The target is the addiction module toxin RelE: MYEIIISEKLSKKLIKLRKKNILQFNAIFKKAEEIQIDPQRYKNLRYPLNNLKRVHIDSHFVLLYSVDEETKTIILEDFIHHDFAY

The starting binder is a nanobody, numbered sequentially along its chain: QLQLVETGGGLVKPGGSLRLSCVVSGFSVFEHAMAWVRQAPGKELEWVSSIFDLRESTYYEDSVKGRFTISTDNAKNTLYLQMSSLKPEDTAVYYCARVSMFSTEIYYWGQGTQVTVSS

Here is the predicted structure of the unmutated complex.
């Protein structure tokens, strides 16, 4: 239904994560599957980017994504420490 | 613009080999789930094989396991299907596709290349 695209920034981080923390790597893809089923499930950031959403992967890290409803596309944007995601 | 262009099809005798290529432009084959699918005359579309390089995962339909090998060349942004021990039942139009990483949904596919396995 929704197409999932991985940003270039996230792709580079995933290559490193695959080698250094396979549990987080797999958790990102498990969460991405959940997001595909219900893309609007998680709340938007307060930030000026109203279409940017965050979801916890674990207690310290979040996956950032956006949803383009016109094209039915989910963009997995970044994986960052939750302290930098407002 | 997204473009997927299949080449390498042809006529081959049973037991022979072919290598299909799919040159992709507009997106990276490394970052997307990619597949080969085929359709024989009068038959429904059949999954052959898929690959998702970022996750280091591959899939093969049981009927082609051990005979076909899917691969990519990221520098050339190209998807391959190496086919060996070909059988008449492998005769079909073969399509390169960008597919869902979680389901069998096909997002984009090329125009296809004909493979005919006959004496």
């Amino acid at each position: 239904m929704y197409e999932i695209i991985i940003s270039e920034k996230l792709s580079k981080k995933l290559i490193k994560l695959r080698k250094k923390n396979i549990l987080q790597f797999n958790a990102i893809f498990k969460k991405a599957e959940e997001i595909q089923i219900d893309p609007q499930r998680y709340k938007n950031l307060r930030y000026p980017l109203n279409n940017l959403k965050r979801v916890h992967i674990d207690s310290h890290f979040v996956l950032l994504y956006s949803v383009d409803e016109e094209t039915k596309t989910i963009i997995l944007e970044d994986f960052i420490h939750h302290d930098f995601a407002y | 613009q997204l473009q997927l262009v299949e080449t390498g099809g042809g006529l081959v005798k049973p037991g022979g080999s072919l290598r299909l290529s799919c040159v992709v432009s507009g997106f990276s084959v490394f970052e997307h789930a990619m597949a080969w699918v085929r359709q024989a005359p009068g038959k429904e579309l059949e999954w052959v094989s898929s690959i998702f390089d970022l996750r280091e995962s591959t899939y093969y339909e049981d009927s082609v396991k051990g005979r076909f090998t899917i691969s990519t060349d990221n520098a050339k942004n190209t998807l391959y299907l190496q086919m060996s021990s070909l059988k008449p039942e492998d005769t079909a139009v073969y399509y390169c596709a960008r597919v869902s990483m979680f389901s069998t949904e096909i997002y984009y596919w090329g125009q296809g290349t004909q493979v005919t396995v006959s004496s």

The site spans RelE's N-terminal strand and neighbouring helices. The nanobody's CDR1 meets target Ser11 and Ile15, CDR2 covers Leu14, Arg18, Phe25 and Phe29, and CDR3 reaches from Met1, Glu3 and Ile4 across to Phe29, Ala32 and Glu33. All structures and binding effects here are computed, so experiments might show something different. Each mutant is built on, and compared with, the best design so far, called the reference.

In p.His32Ser/p.Ser100Asp/p.Tyr107Phe, the outgoing His32 and Ser100 graze target Ile5 and Gln36 respectively, while Tyr107 rests against Glu3. The mutant is predicted to weaken binding greatly and is dropped. It has no reliable modelled placement on RelE, so its contacts cannot show which change is responsible.

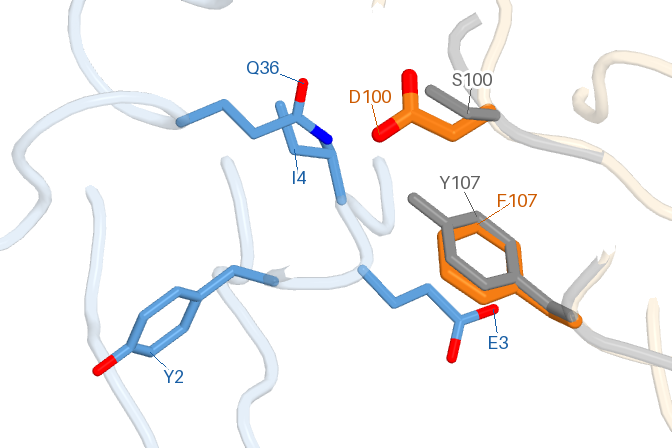
The p.Tyr107Phe and p.Ser100Asp changes are overlaid on the reference pose near target Tyr2, Glu3, Ile4 and Gln36, with old side chains gray, new ones orange and target residues blue. Only one of the repeated predictions is pictured each time, with dashes for its possible hydrogen bonds; some don't hold up in repeat predictions, and the text doesn't count them.

The mutant p.Arg55Leu/p.Glu105Asp/p.Tyr107Ser replaces an arginine lying against target Phe25 and Phe29, a glutamate touching Met1 and the tyrosine on Glu3. Predicted binding is much weaker, and the starting design stays. The new pose is uncertain, but all three side chains shrink, which may leave those surfaces uncovered.

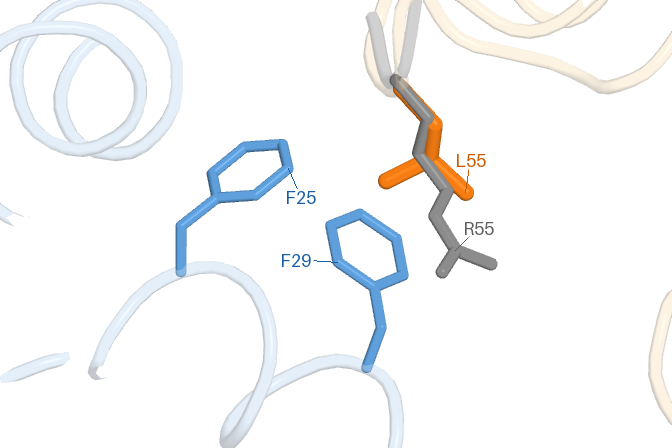
The p.Arg55Leu change is overlaid on the reference pose beside target Phe25 and Phe29.

With p.Glu31Leu/p.Thr104Pro/p.Tyr107Phe, the changes fall on Glu31, which touches and hydrogen-bonds to target Ser11, on Thr104, which has no steady partner, and on Tyr107 beside target Glu3. This combination is predicted to strengthen binding and becomes the reference. Leu31 touches Ser11 without the hydrogen bond, Pro104 makes no lasting contact, and Phe107 reaches target Met1 as well as Glu3. Less polar side chains may be easier to bury, and proline may stiffen CDR3, but the contributions cannot be separated.

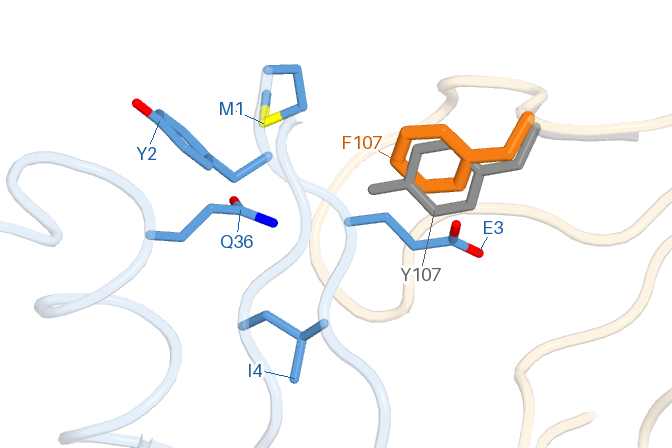
The p.Tyr107Phe change is shown with target Met1, Tyr2, Glu3, Ile4 and Gln36.

In p.Leu54Asp/p.Tyr108Trp, the original Leu54 nestles against target Leu14 and Phe29 and makes a backbone hydrogen bond to Arg18, while Tyr108 only brushes Glu3. Modelled binding weakens sharply, so neither change is kept. No dependable pose emerges. Putting a carboxylate against a hydrophobic patch is a likely cost, though the bulkier tryptophan may contribute.

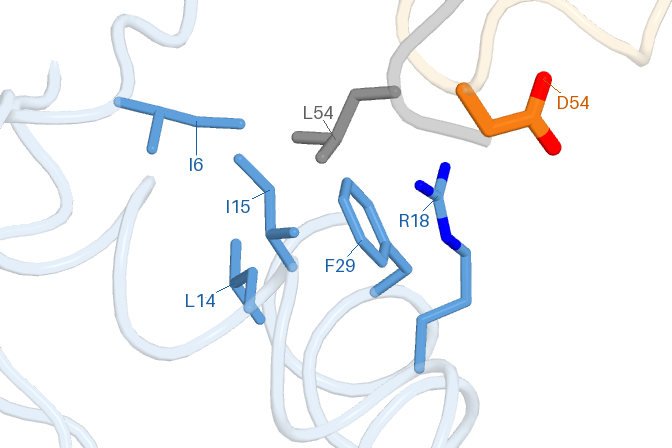
The p.Leu54Asp change is overlaid on the reference pose among target Leu14, Arg18 and Phe29.

On its own, p.Ser100Asp alters the CDR3 serine that skims target Gln36. It is predicted to strengthen binding and joins the reference. Asp100 hydrogen-bonds to Gln36 and touches target Met1, probably because its longer side chain brings an acceptor within reach of the glutamine's amide. Since Asp100 and Phe107 work together here, suspicion for the first mutant falls on p.His32Ser, although the backgrounds differ.

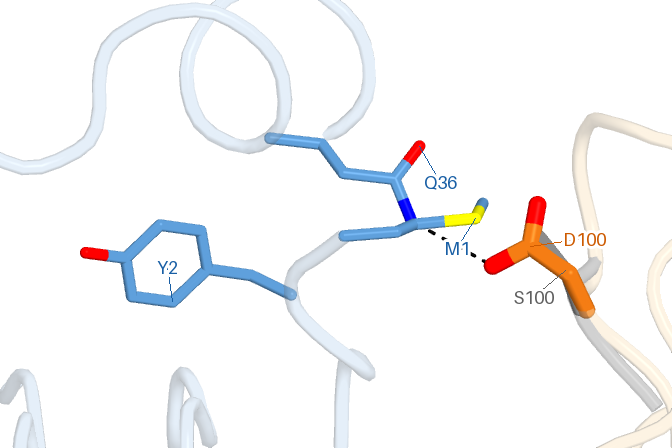
The p.Ser100Asp change appears beside target Met1, Tyr2 and Gln36.

The pair p.His32Leu/p.Arg55Met replaces a histidine lightly touching target Glu3 and Ile5 and the arginine on Phe25 and Phe29. A large weakening of binding is predicted, and the reference stands. The interface is unresolved, but both replacements remove polar groups that may help hold the loops in shape.

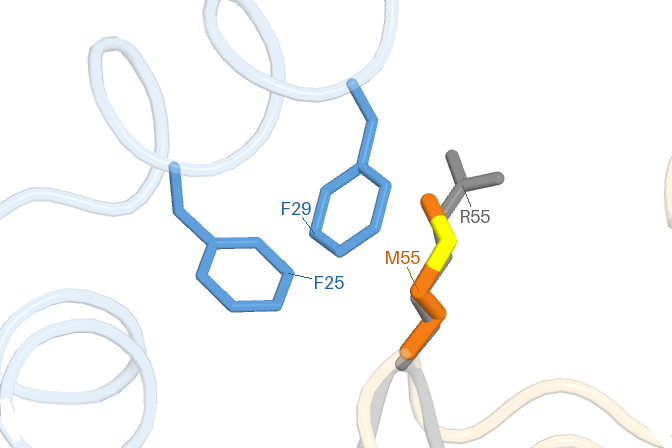
The p.Arg55Met change is superimposed on the reference pose near target Phe25 and Phe29.

Two aromatic residues change in p.Phe30Val/p.Phe102Gln: Phe30 leans on target Ile15, and Phe102 sits among Ile4, Phe29, Ala32 and Glu33. The mutant is expected to bind far more weakly and is discarded. Its pose is uncertain. A polar glutamine is plausibly a poor substitute for so well surrounded a ring, and valine may fall short of Ile15.

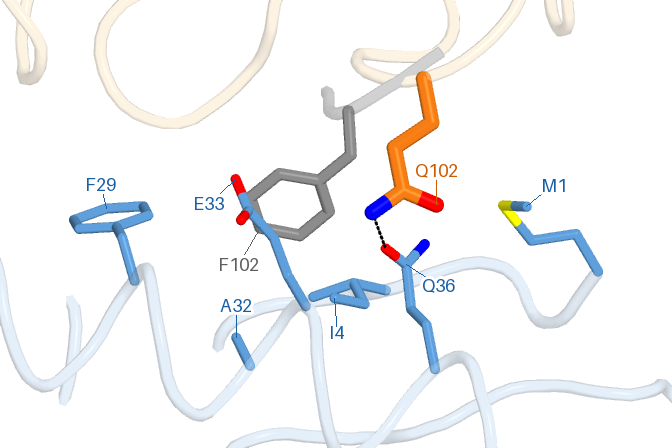
The p.Phe102Gln change is shown among target Ile4, Phe29, Ala32 and Glu33.

In p.Arg55Asn/p.Arg98Lys, one outgoing arginine covers target Phe25 and Phe29, and the other forms a salt bridge with Glu3. The prediction is for much weaker binding, leaving the reference unchanged. New contacts cannot be assigned. Lysine keeps the charge but lacks arginine's forked hydrogen-bonding tip, while asparagine offers the rings less surface, and either could matter.

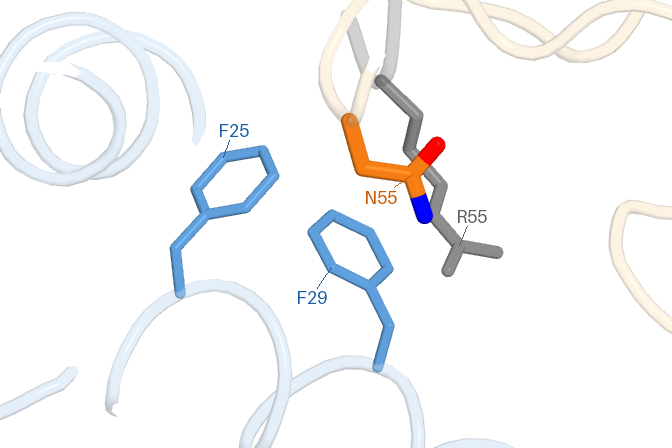
The p.Arg55Asn change appears with target Phe25 and Phe29.

The mutant p.Arg55Met/p.Glu56Gln/p.Phe102Ala alters two residues touching target Phe29, along with Glu56, which lies against target Arg18 in a salt bridge. It is predicted to weaken binding severely and is set aside. Without a trustworthy pose, the lost charge pair and the lost ring are only plausible causes.

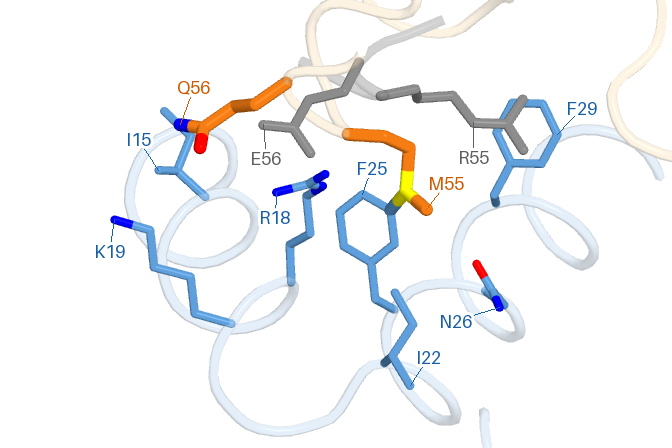
The p.Arg55Met and p.Glu56Gln changes are shown near target Arg18, Phe25 and Phe29.

Within CDR3, p.Phe102Asn/p.Glu105Leu/p.Phe107Arg replaces the ring between target Ile4 and the Phe29 helix, the glutamate on Met1, and the ring on Met1 and Glu3. Computed binding is far weaker, so the reference holds. The nanobody finds no convincing placement, perhaps because two aromatic packing surfaces give way to polar groups.

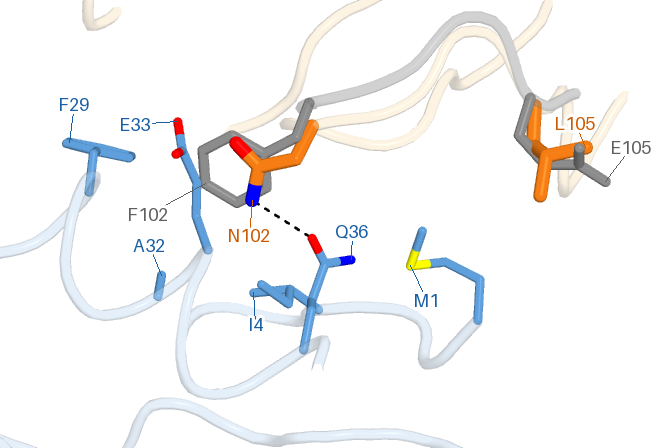
The p.Phe102Asn and p.Glu105Leu changes appear with target Met1, Ile4, Phe29, Ala32 and Glu33.

The single change p.Phe52Met concerns a CDR2 ring that touches target Phe29. It is predicted to weaken binding greatly, and Phe52 is retained. Although the new contacts are unknown, the effect belongs to this position. Methionine is also hydrophobic, which suggests that the ring's flat, rigid shape matters.

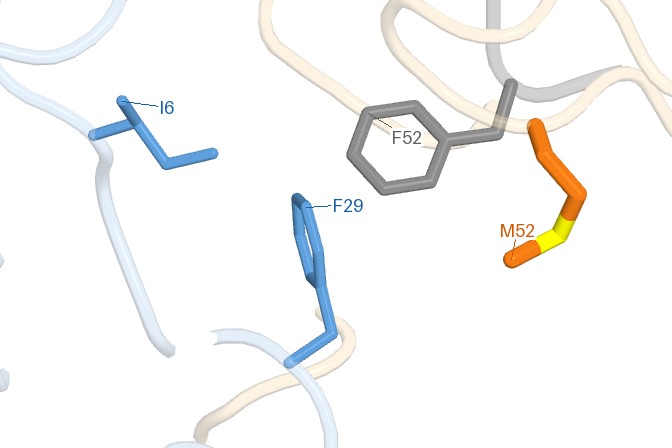
The p.Phe52Met change is overlaid on the reference pose near target Ile6 and Phe29.

Nearby, p.Arg55Ile changes only the arginine spanning target Phe25 and Phe29. Predicted binding weakens sharply, and Arg55 stays. No reliable pose is available, but a short, branched side chain probably cannot match arginine's reach. Arginine can also attract aromatic rings through its positive charge, which would fit the results of the mutants carrying leucine, methionine or asparagine here.

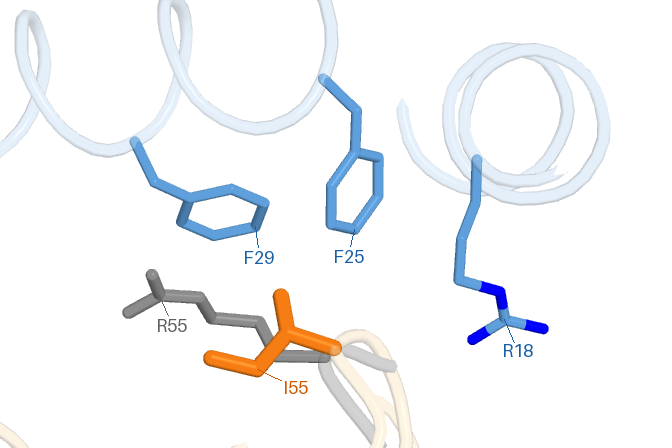
The p.Arg55Ile change is superimposed on the reference pose beside target Arg18, Phe25 and Phe29.

In p.Met101Pro/p.Glu105Asp, the original methionine lies against target Ile4 and Phe29, and the glutamate against Met1. This pair is expected to weaken binding greatly and is not kept. Its interface is uncertain, though proline may both remove hydrophobic contact and bend the backbone next to the binder's Phe102.

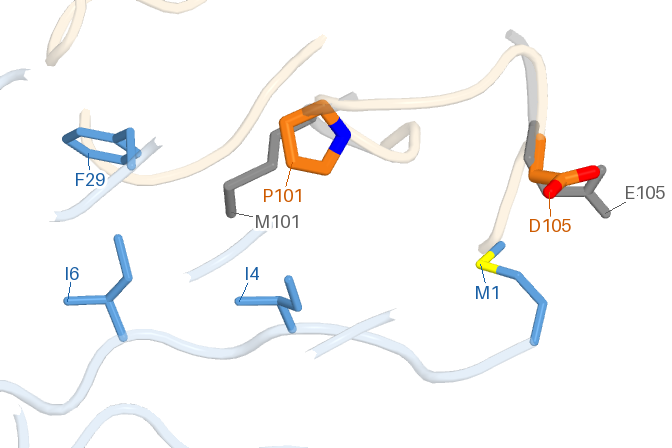
The p.Met101Pro and p.Glu105Asp changes are shown with target Met1, Ile4, Ile6 and Phe29.

The mutant p.Asp100Ser/p.Met101Leu/p.Glu105Arg revisits those two residues and reverts the aspartate that engages target Met1 and Gln36. Much weaker binding is predicted, so the reference remains. Ser100 merely grazes Gln36, and Leu101 keeps target Ile4 but loses Phe29. Arg105 still touches Met1, whereas the binder's unchanged Phe107 no longer does. Several lost contacts probably add up to a looser CDR3.

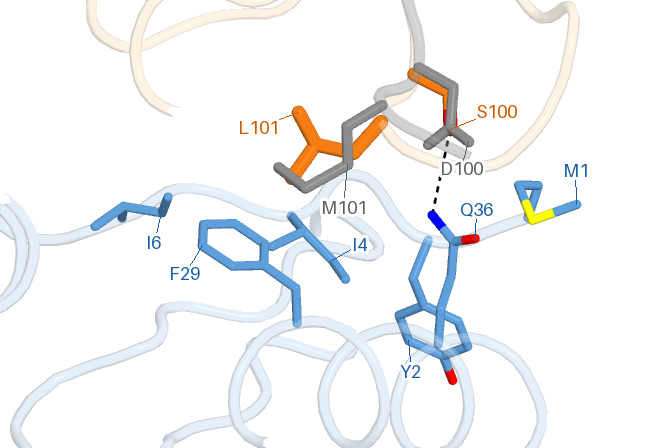
The p.Asp100Ser and p.Met101Leu changes appear among target Met1, Ile4, Phe29 and Gln36.

With p.Asp100Val/p.Phe102Lys, the changes fall on the hydrogen-bond partner of target Gln36 and the ring among Ile4, Phe29, Ala32 and Glu33. Modelled binding weakens severely, and both are discarded. The pose is unreliable, but valine's side chain cannot hydrogen-bond, and lysine's charge may be costly in a largely nonpolar spot.

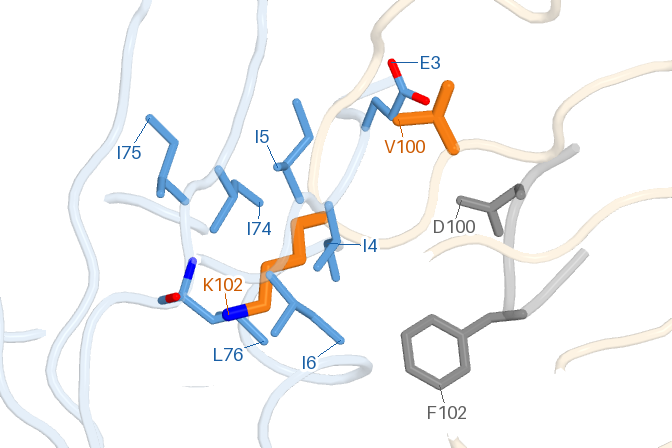
The p.Phe102Lys and p.Asp100Val changes are overlaid on the reference pose, with target Glu3 to Ile6 and Ile74 to Leu76 drawn.

In p.Val29Ile/p.Glu105Asn, the outgoing valine has no steady contact with RelE, and the glutamate touches target Met1. The mutant is predicted to strengthen binding and becomes the reference. Ile29 still lacks a steady partner and Asn105 still touches Met1, so the contacts do not explain the gain. Better packing within CDR1 or less negative charge on CDR3 might contribute.

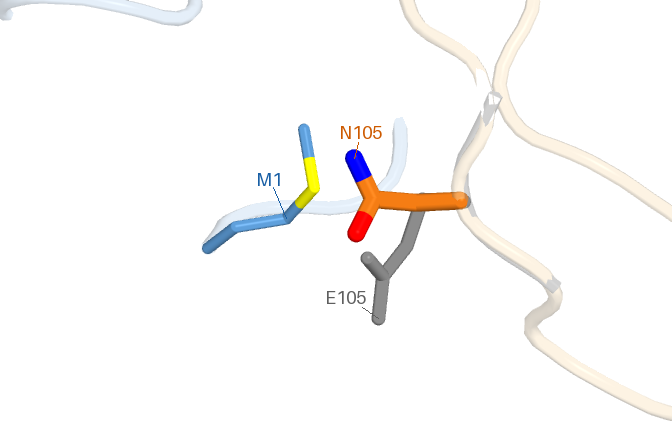
The p.Glu105Asn change is shown beside target Met1.

The mutant p.His32Phe/p.Arg55Val/p.Phe107Tyr replaces the histidine brushing target Glu3 and Ile5, the arginine on Phe25 and Phe29, and the ring on Met1 and Glu3. Binding is predicted to weaken greatly, and the reference is kept. No clear pose emerges. Valine is branched like isoleucine, so losing Arg55 may be sufficient, though the other changes could add to it.

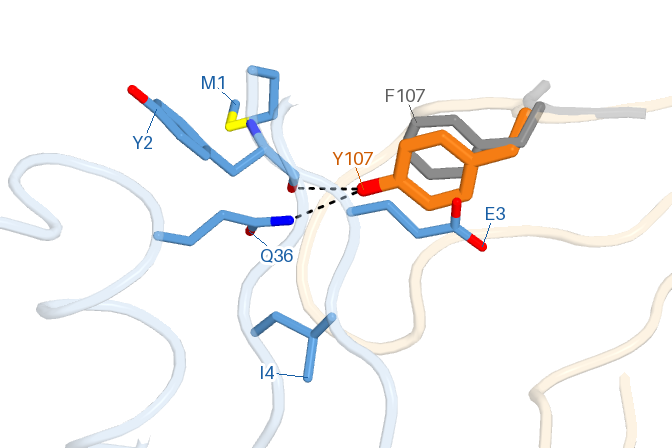
The p.Phe107Tyr change appears with target Met1, Tyr2, Glu3, Ile4 and Gln36.

In p.Arg55Leu/p.Met101Trp/p.Tyr108His, the original arginine and methionine both touch target Phe29, while the tyrosine skims Glu3. The computed result is far weaker binding, and none of the changes is adopted. Contacts cannot be read reliably, but shortening one neighbour of Phe29 and enlarging another may spoil the fit around that ring.

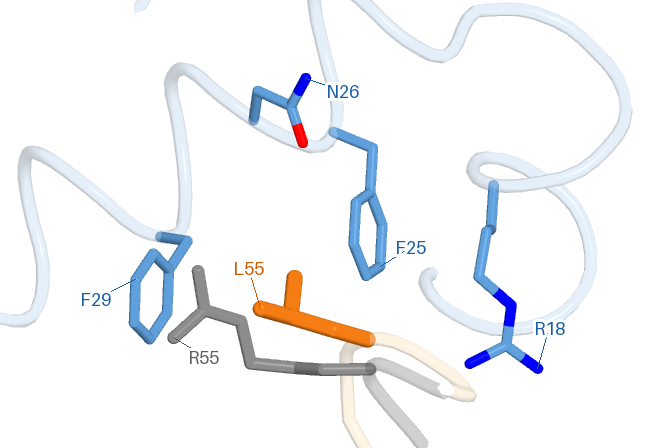
The p.Arg55Leu change is shown near target Arg18, Phe25, Asn26 and Phe29.

The best design carries p.Val29Ile/p.Glu31Leu/p.Ser100Asp/p.Thr104Pro/p.Glu105Asn/p.Tyr107Phe. It has a confidently modelled interface and is predicted to bind far more strongly than the start.

Its sequence is: QLQLVETGGGLVKPGGSLRLSCVVSGFSIFLHAMAWVRQAPGKELEWVSSIFDLRESTYYEDSVKGRFTISTDNAKNTLYLQMSSLKPEDTAVYYCARVDMFSPNIFYWGQGTQVTVSS

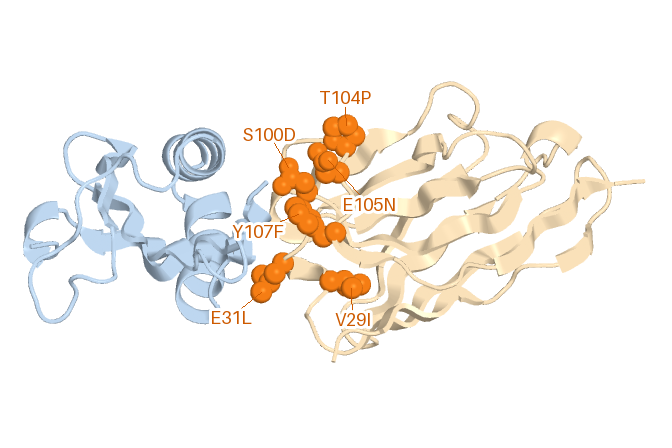
The final complex shows RelE in pale blue and the nanobody in pale orange, with side chains that differ from the start as orange spheres.

The predictions favor a binder that surrounds RelE's Phe29 and its hydrophobic neighbours with aromatic rings at 52 and 102, leucine at 54, arginine at 55 and a flexible methionine at 101. Single changes support Phe52 and Arg55 directly, while the evidence for the others comes from combinations. Around this core, the favored design keeps Phe30 on target Ile15 and the salt bridges from Glu56 to target Arg18 and from Arg98 to target Glu3. The backbone at binder positions 53 and 54 also hydrogen-bonds to Arg18.

Predicted gains lie at the edges. The clearest is Asp100, a hydrogen-bond acceptor for target Gln36. Nonpolar Leu31, Pro104 and Phe107 are favored as one group, and Ile29 with a neutral Asn105 as another. The predictions argue against shrinking the core rings, putting polar or charged groups at 54 or 102, and assuming that any hydrophobic side chain will suit an aromatic patch. They also suggest caution with the binder's His32, despite its faint contacts.